# An antibody interface on a Streptomyces LuxR regulator

Our target was a LuxR family transcriptional regulator from an unclassified Streptomyces. Here is its sequence, which may cover just one domain: MCEAATEGRLRAPGDPDGIPLLTGRERQTLFLVGTGAGNRLIARRLGISERTVRAHLSNAVRKIGVRSRAEAAVFAFAYLDLVDIPAAAEPR

The site was a patch of helices and adjoining loops, and the binder was an antibody Fv that started as: VH: QVQLVQSGAEVKKPGASVKVSCKAFGYTFTTDDIHWVRQAPGQGLEWVGWIFPKLGITKYAQKFQGRVTMTRDTSISTAYMELSRLRSDDTAVYYCARRSQENDGTAFGVWGQGTMVTVSS VL: DIQMTQSPSSVSASVGDRVTIACRASQDINSFLNWYQQRPGKAPQLLIYAANKLHSGVPSRFSGSGSGTDFTLTINSLQPEDFATYYCQQSGSSPFTFGGGTKLEIK

Here is the predicted structure of the unmutated complex.
């Protein structure tokens, strides 16, 4: 990633125009990927299966235009703010 | 408790500009995109564009490119939409709306009360 | 851009009736179809998201169905407060686009 990006800032991979297309679960999944969490931890935190985590991540990466988990993590860190992970009693 | 409160009605002449504010309450302002939607009298809803407040990233409907500017001030949790070179067919109620954090959804779950902008010659 | 077509543009019905409103997308939008109610002089309010899921606080007489390109909003046992205009909206592709609206008039 180039440090001397346009307007003097580094640019994360992906397309931020995809952010409004992310569902709540896709946003939560992508945010946790940006913290370095693996799919097993994400599944436990959200109360869903690892298969469902993979589906959310697959959908999210398509919407934001990245091609790897590493790019997804960089995108999440650069663009997404901290997201509260609701207590297990609330839908996510 | 999530609420969007908009600035008051405006009356403008053709060629002028208008800037509408949208103040957010009850959530972390930087976490969700804010969309602007307008409605001419007796007409349907028309999407104008959106802003992601964290970095100020925007996208506008093609129809408004070059005339609309969306900004925000994160220190007061407020989004703004400015429309320039006004014409009579810009007369409308302008809404801000927050994209919902529904698990399966991408809908606009919270709407401001609307700001009437009247452009008259 | 994805075009959204609502029908009918208006409907008159009596309290207690069942009303059905259709919405068609010009392209497959999966289940990313939302319904809003707008009472006269008020902002739109979310009724249904993801085609068939009720937004919090919405009465159960409202329901949504469909996927792909064809969607339906149904109001069972119409109430006087349901006099409003209803809009569908796709949120599966940018730019988000709305149907032309359906005005529901109570006889």
């Amino acid at each position: 990633m180039c440090e001397a990006a346009t307007e003097g800032r580094l640019r994360a991979p992906g397309d931020p125009d995809g952010i409004p297309l992310l569902t709540g679960r896709e946003r939560q999944t992508l945010f946790l990927v940006g913290t370095g969490a693996g799919n097993r931890l994400i599944a436990r935190r959200l109360g869903i299966s690892e298969r469902t985590v993979r589906a959310h991540l697959s959908n999210a990466v398509r919407k934001i235009g990245v091609r790897s988990r590493a790019e997804a993590a960089v995108f999440a860190f650069a663009y997404l703010d901290l997201v509260d992970i609701p207590a297990a009693a609330e839908p996510r | 408790q999530v609420q969007l409160v908009q600035s008051g009605a405006e009356v403008k002449k053709p060629g002028a500009s208008v800037k509408v504010s949208c103040k957010a309450f009850g959530y972390t302002f930087t976490t969700d995109d804010i969309h602007w939607v307008r409605q001419a009298p007796g007409q349907g809803l028309e999407w104008v564009g959106w802003i992601f407040p964290k970095l100020g990233i925007t996208k506008y409907a093609q129809k408004f490119q070059g005339r609309v500017t969306m900004t925000r001030d994160t220190s007061i949790s407020t989004a703004y939409m400015e429309l320039s070179r006004l014409r009579s067919d810009d007369t409308a109620v302008y809404y801000c709306a927050r994209r919902s954090q529904e698990n399966d959804g991408t809908a606009f779950g919270v709407w401001g009360q609307g700001t009437m902008v009247t452009v008259s010659s | 851009d994805i075009q959204m077509t609502q029908s009918p543009s208006s409907v008159s019905a009596s309290v207690g009736d069942r009303v059905t409103i259709a919405c068609r997308a010009s392209q497959d939008i999966n289940s990313f179809l939302n319904w809003y109610q707008q009472r006269p002089g008020k902002a739109p309010q979310l009724l249904i998201y993801a085609a068939n899921k009720l937004h919090s606080g919405v009465p159960s007489r409202f329901s949504g169905s469909g996927s792909g390109t064809d969607f339906t909003l149904t109001i069972n046992s119409l109430q006087p407060e349901d006099f409003a205009t209803y809009y569908c909206q796709q949120s599966g592709s940018s730019p988000f686009t709305f149907g032309g609206g359906t005005k529901l008039e109570i006889k």

Every structure and binding effect I describe was predicted, and none was measured. Numbering runs sequentially along each chain shown. I always label antibody residues heavy or light, so the rest belong to the target. Each variant was made from the best design so far, the incumbent, and compared with it.

At the outset, heavy CDR1 reached R27 and D81, heavy CDR2 covered the region around D17 and Y79, and heavy CDR3 ran along P20 to R25. The light chain rested against P20, L21 and T23.

## Around P20 and L21

Light S93K, within CDR3, was predicted to disfavor binding. The serine had only grazed L21, and with lysine the antibody could not be placed reliably. A long, charged side chain may have been awkward beside a leucine, but there were no new contacts to test that idea. The starting design stayed.

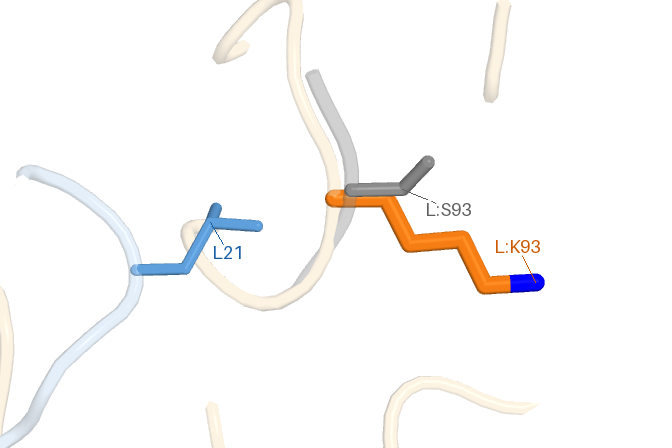
Light S93K is shown near target L21, with the old side chain gray, the new one orange and target residues blue. Each close-up shows one of several predicted models, with close polar atoms joined by dashes; the description keeps to bonds found in a majority of the models.

Under the heavy D33Y/R99L variant, the modelled interaction was favored. Both positions lay against P20 before and after, but now offered an aromatic ring and a hydrocarbon side chain, natural partners for proline. Removing the arginine gave up a hydrogen bond to the L22 backbone and took a positive charge away from R27.

The antibody also shifted. Heavy F52, heavy L55 and heavy I57 settled onto L82, while heavy CDR1 lost its polar links to D81 and R27. Better nonpolar packing plausibly outweighed those losses, though I cannot credit either mutation alone. This became the incumbent.

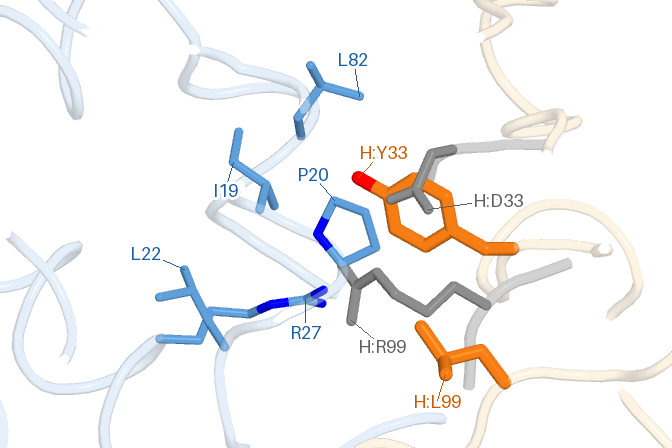
Heavy D33Y/R99L is shown with target I19, P20, L22, R27 and L82.

Evaluating heavy Q101S with light N30S/S91G suggested far poorer predicted binding. In the incumbent, heavy Q101 hydrogen-bonded to R27 and to the backbone of I19 and L22. Light N30 hydrogen-bonded to N59, and light S91 brushed L21 and K63. The variant gave no dependable structure. All its new side chains were shorter, so they may have fallen short of their partners. None was kept.

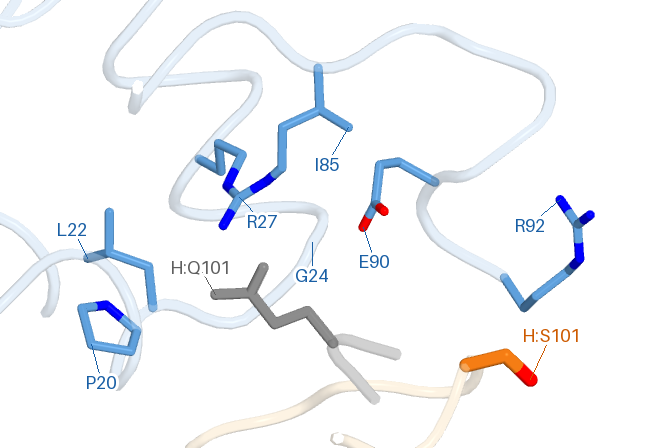
Heavy Q101S, laid onto the earlier design's pose, is shown with target P20, L22, G24, R27, I85, E90 and R92.

## The charged flanks at E90, R62 and K63

As a result of heavy D32H, computed affinity decreased sharply. The aspartate had sat near E90, so you might have expected that removing its negative charge would help. Yet the histidine variant had no trustworthy placement on the target. The contacts did not explain this, and the incumbent stood.

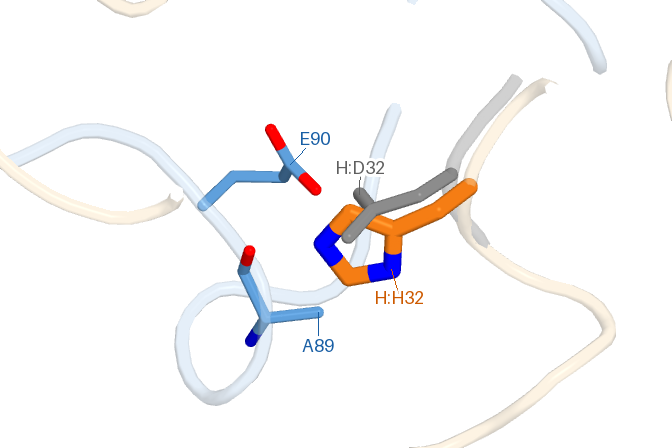
Heavy D32H, laid onto the earlier design's pose, is shown beside target A89 and E90.

In simulations of the complex, the variant combining heavy D32H with light F32D/S94A was predicted to bind more favorably than the incumbent. Heavy H32 made no lasting contact, and light A94 skimmed D17 and L21 as the serine had. The conspicuous change was at light position 32. Phenylalanine had leaned on N59 and K63, whereas aspartate formed salt bridges with R62 and K63, despite having E26 nearby. The light G92 backbone gained a hydrogen bond to R62, and heavy T106 traded its hydrogen bond to the P20 backbone for one to that of L22.

Since the histidine alone had fared so badly, I would infer that the light mutations compensated, most plausibly through charge pairing. All three mutations were carried forward.

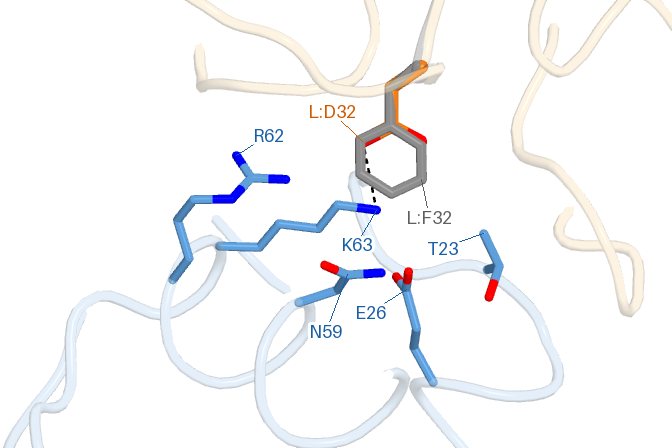
Light F32D is shown among target T23, E26, N59, R62 and K63.

Heavy L99W with light N30D/G92L, all within the binding loops, strongly disfavored predicted binding. The tryptophan stayed on P20 and added a hydrogen bond to its backbone. But light D30 let go of N59, and light L92 lost the backbone link to R62, keeping only a faint contact with L21. The light D32 salt bridges disappeared too, as did the bond from heavy T106 to L22. Disrupting that polar network probably cost more than the new bond returned, and the variant was dropped.

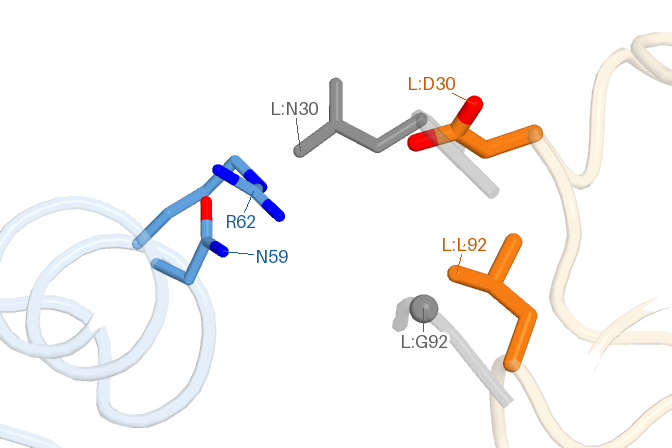
Light N30D/G92L is shown with target N59 and R62.

## From D17 to the turn at T23

With heavy W50F/K59N and light S93A, the interaction was expected to be strongly disfavored. Heavy F50 still lay against D17 and P20, and light A93 remained at the fringe of L21. Heavy N59 still touched D17, but a hydrogen bond replaced the lysine's salt bridge. A smaller ring and a lost charge pair could both have mattered, although such modest contact changes hardly accounted for so large a drop. The incumbent remained.

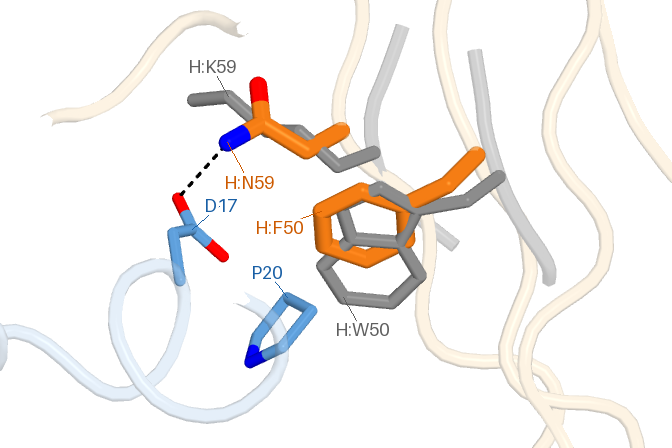
Heavy W50F/K59N is shown against target D17 and P20.

Assessing heavy G105Y with light G92S pointed to much poorer modelled binding. Heavy G105 had just reached T23, and light G92 had bonded to R62 through its backbone. No reliable complex emerged, and neither mutation was retained. Glycine allows tight approaches and unusual backbone angles, so a side chain at either position may have distorted its loop.

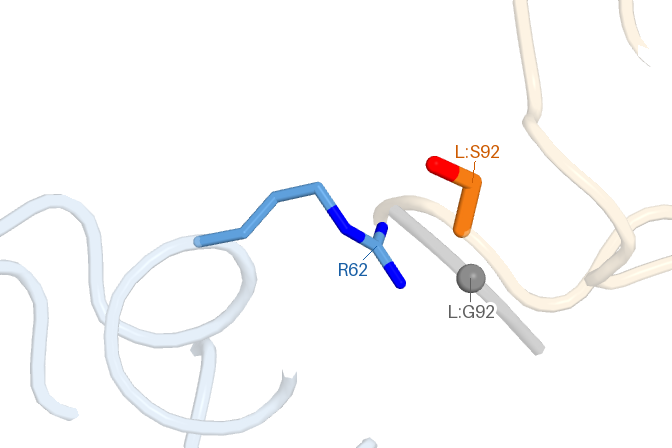
Light G92S is shown next to target R62.

Following heavy N103E/G105T, predicted affinity fell steeply. Heavy N103 had rested on R25 and used its backbone to hydrogen-bond with T23 and R25, while the glutamate held no consistent contact. Heavy T105, like the glycine, only brushed T23. Heavy D104 picked up bonds to the G24 and R25 backbone, and heavy T106 packed against T23. However, heavy L99 left P20, and heavy Q101 lost its bonds to I19 and L22. The loop seemed to have rearranged at the expense of its central grip, and the incumbent stayed.

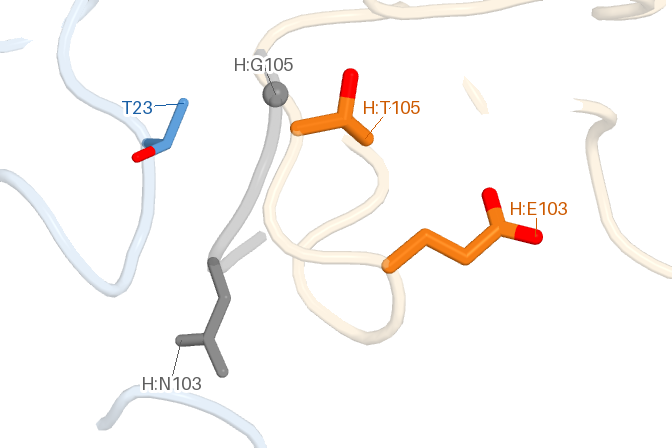
Heavy N103E/G105T is shown near target T23, with the old binder laid onto the new pose.

## Around R27, L82 and the target's tail

In the simulated complex, the variant carrying heavy F52N and light D32N was predicted to bind far less favorably than the incumbent. Heavy N52 scarcely reached L82, where the phenylalanine had packed. Light N32 kept a glancing contact with K63 but no salt bridges. The antibody shifted, bringing heavy T106 against T23 while losing the packing of heavy K59 on D17, that of heavy L99 on P20, and the bond from heavy Q101 to I19. Hydrophobic contact and charge pairing vanished together, so either could have been responsible. The variant was set aside.

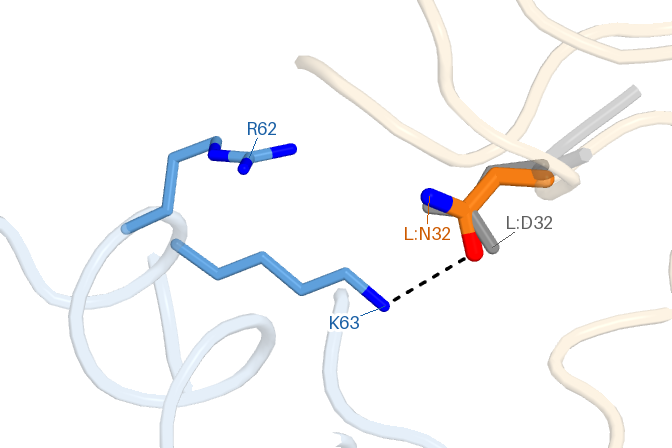
Light D32N is shown with target R62 and K63.

Placing heavy K59R/Q101Y and light A94E in the binding region was computed to disfavor binding greatly. Heavy R59 preserved the packing and salt bridge at D17. Heavy Y101 lay against R27, I85 and A88, but without the glutamine's hydrogen bonds. Light E94 brought a negative charge close to D17, and light G92 lost its bond to R62. I would suspect the missing hydrogen bonds and the repulsion, although neither was isolated. Nothing was carried forward.

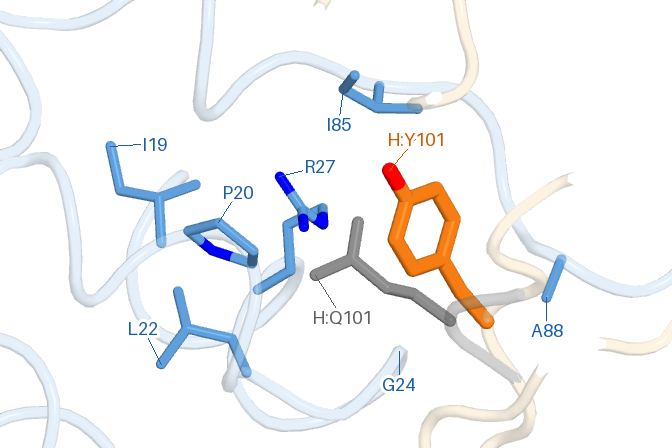
Heavy Q101Y is shown with target I19, P20, L22, G24, R27, I85 and A88.

Under heavy T31L/F52R with light S91I, the predicted interaction was heavily disfavored. Heavy T31 had rested against P86 and heavy F52 against L82, with light S91 at the edge of L21. The variant's position on the target was too uncertain to interpret. Arginine may have suited the leucine surface poorly, or the bulkier replacements elsewhere may have crowded the interface. The incumbent held.

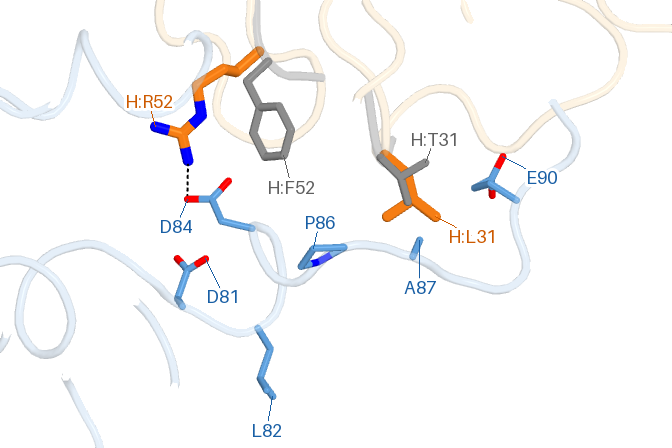
Heavy T31L/F52R is shown with target D81, L82, D84, P86, A87 and E90.

Calculations on heavy K59N/Q101M suggested poorer predicted binding. Heavy N59 again exchanged the D17 salt bridge for a hydrogen bond. Methionine nestled against T23, G24, R27 and A87, and light F96 gained contact with P20, but the glutamine's hydrogen bonds were gone. The added packing apparently did not repay the polar losses, and this pair was discarded.

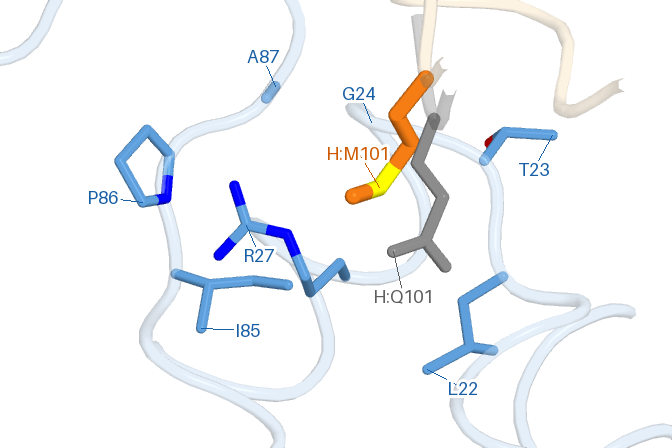
Heavy Q101M is shown with target L22, T23, G24, R27, I85, P86 and A87.

As a result of heavy Y33M/Q101Y with light G92W, expected affinity dropped a long way. The mutations removed the ring on P20, the amide bonded to I19, L22 and R27, and the glycine whose backbone met R62. With no credible structure for the variant, I could not divide the blame. The incumbent was unchanged.

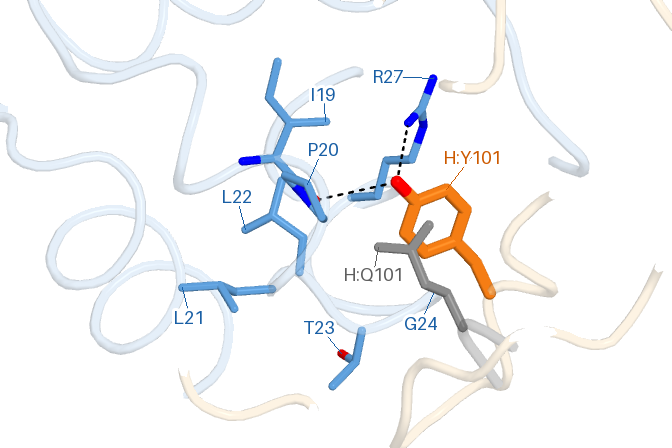
Heavy Q101Y is shown beside target I19 through G24 and R27.

In simulations with the target, the heavy E102V variant was predicted to bind more favorably than the incumbent. The backbone hydrogen bond to G24 survived, and valine added packing against P91. Because this mutation came alone, the gain belonged to it. A compact nonpolar side chain presumably suited the proline better than glutamate did, and the variant became the incumbent.

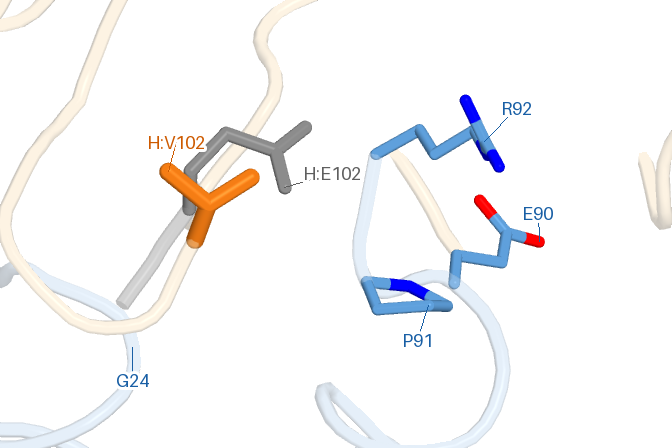
Heavy E102V is shown with target G24, E90, P91 and R92.

## The interface as a whole

That design was the best overall, with far better predicted binding than the start and a confidently modelled interface. It carried heavy D32H/D33Y/R99L/E102V and light F32D/S94A.

Its sequence was: VH: QVQLVQSGAEVKKPGASVKVSCKAFGYTFTTHYIHWVRQAPGQGLEWVGWIFPKLGITKYAQKFQGRVTMTRDTSISTAYMELSRLRSDDTAVYYCARLSQVNDGTAFGVWGQGTMVTVSS VL: DIQMTQSPSSVSASVGDRVTIACRASQDINSDLNWYQQRPGKAPQLLIYAANKLHSGVPSRFSGSGSGTDFTLTINSLQPEDFATYYCQQSGSAPFTFGGGTKLEIK

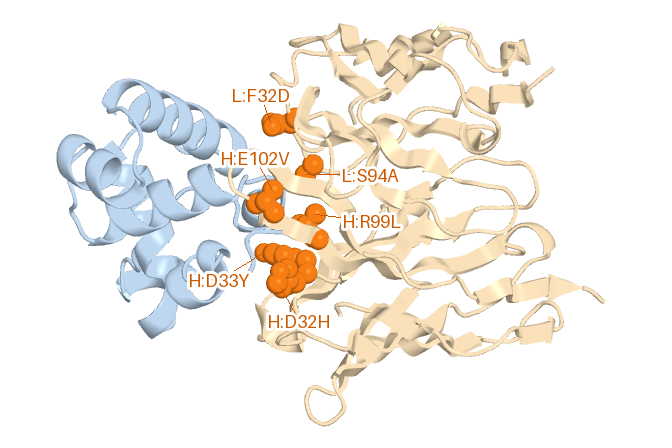
The whole final complex is shown with the target pale blue, the binder pale orange and side chains that differ from the start as orange spheres.

So what did this target want? The predictions favored aromatic or aliphatic side chains over its prolines and leucines. Heavy Y33, heavy W50 and heavy L99 covered P20, while heavy F52, heavy L55 and heavy I57 covered L82. Heavy V102 met P91, and light A94 and light F96 met L21.

Around that packing, they favored specific polar partners. Glutamine at heavy 101 bonded to I19, L22 and R27, and heavy V102, heavy N103 and heavy T106 hydrogen-bonded along L22 to R25. Lysines at heavy 59 and heavy 54 paired with D17 and D81. Light N30 bonded to N59, the light G92 backbone held R62, and aspartate at light 32 kept its salt bridge to K63 in the final model.

The predictions went against variants that replaced heavy Q101 or the glycines at heavy 105 and light 92, made heavy 52 polar, removed the charge at heavy 59 or light 32, or put an acid beside D17. Those warnings all came from combined mutations, whereas lysine at light 93 was disfavored on its own. Overall, the favored binder added nonpolar contact while keeping its hydrogen bonds along the target's I19 to R25 backbone and its charge pairs at the edges.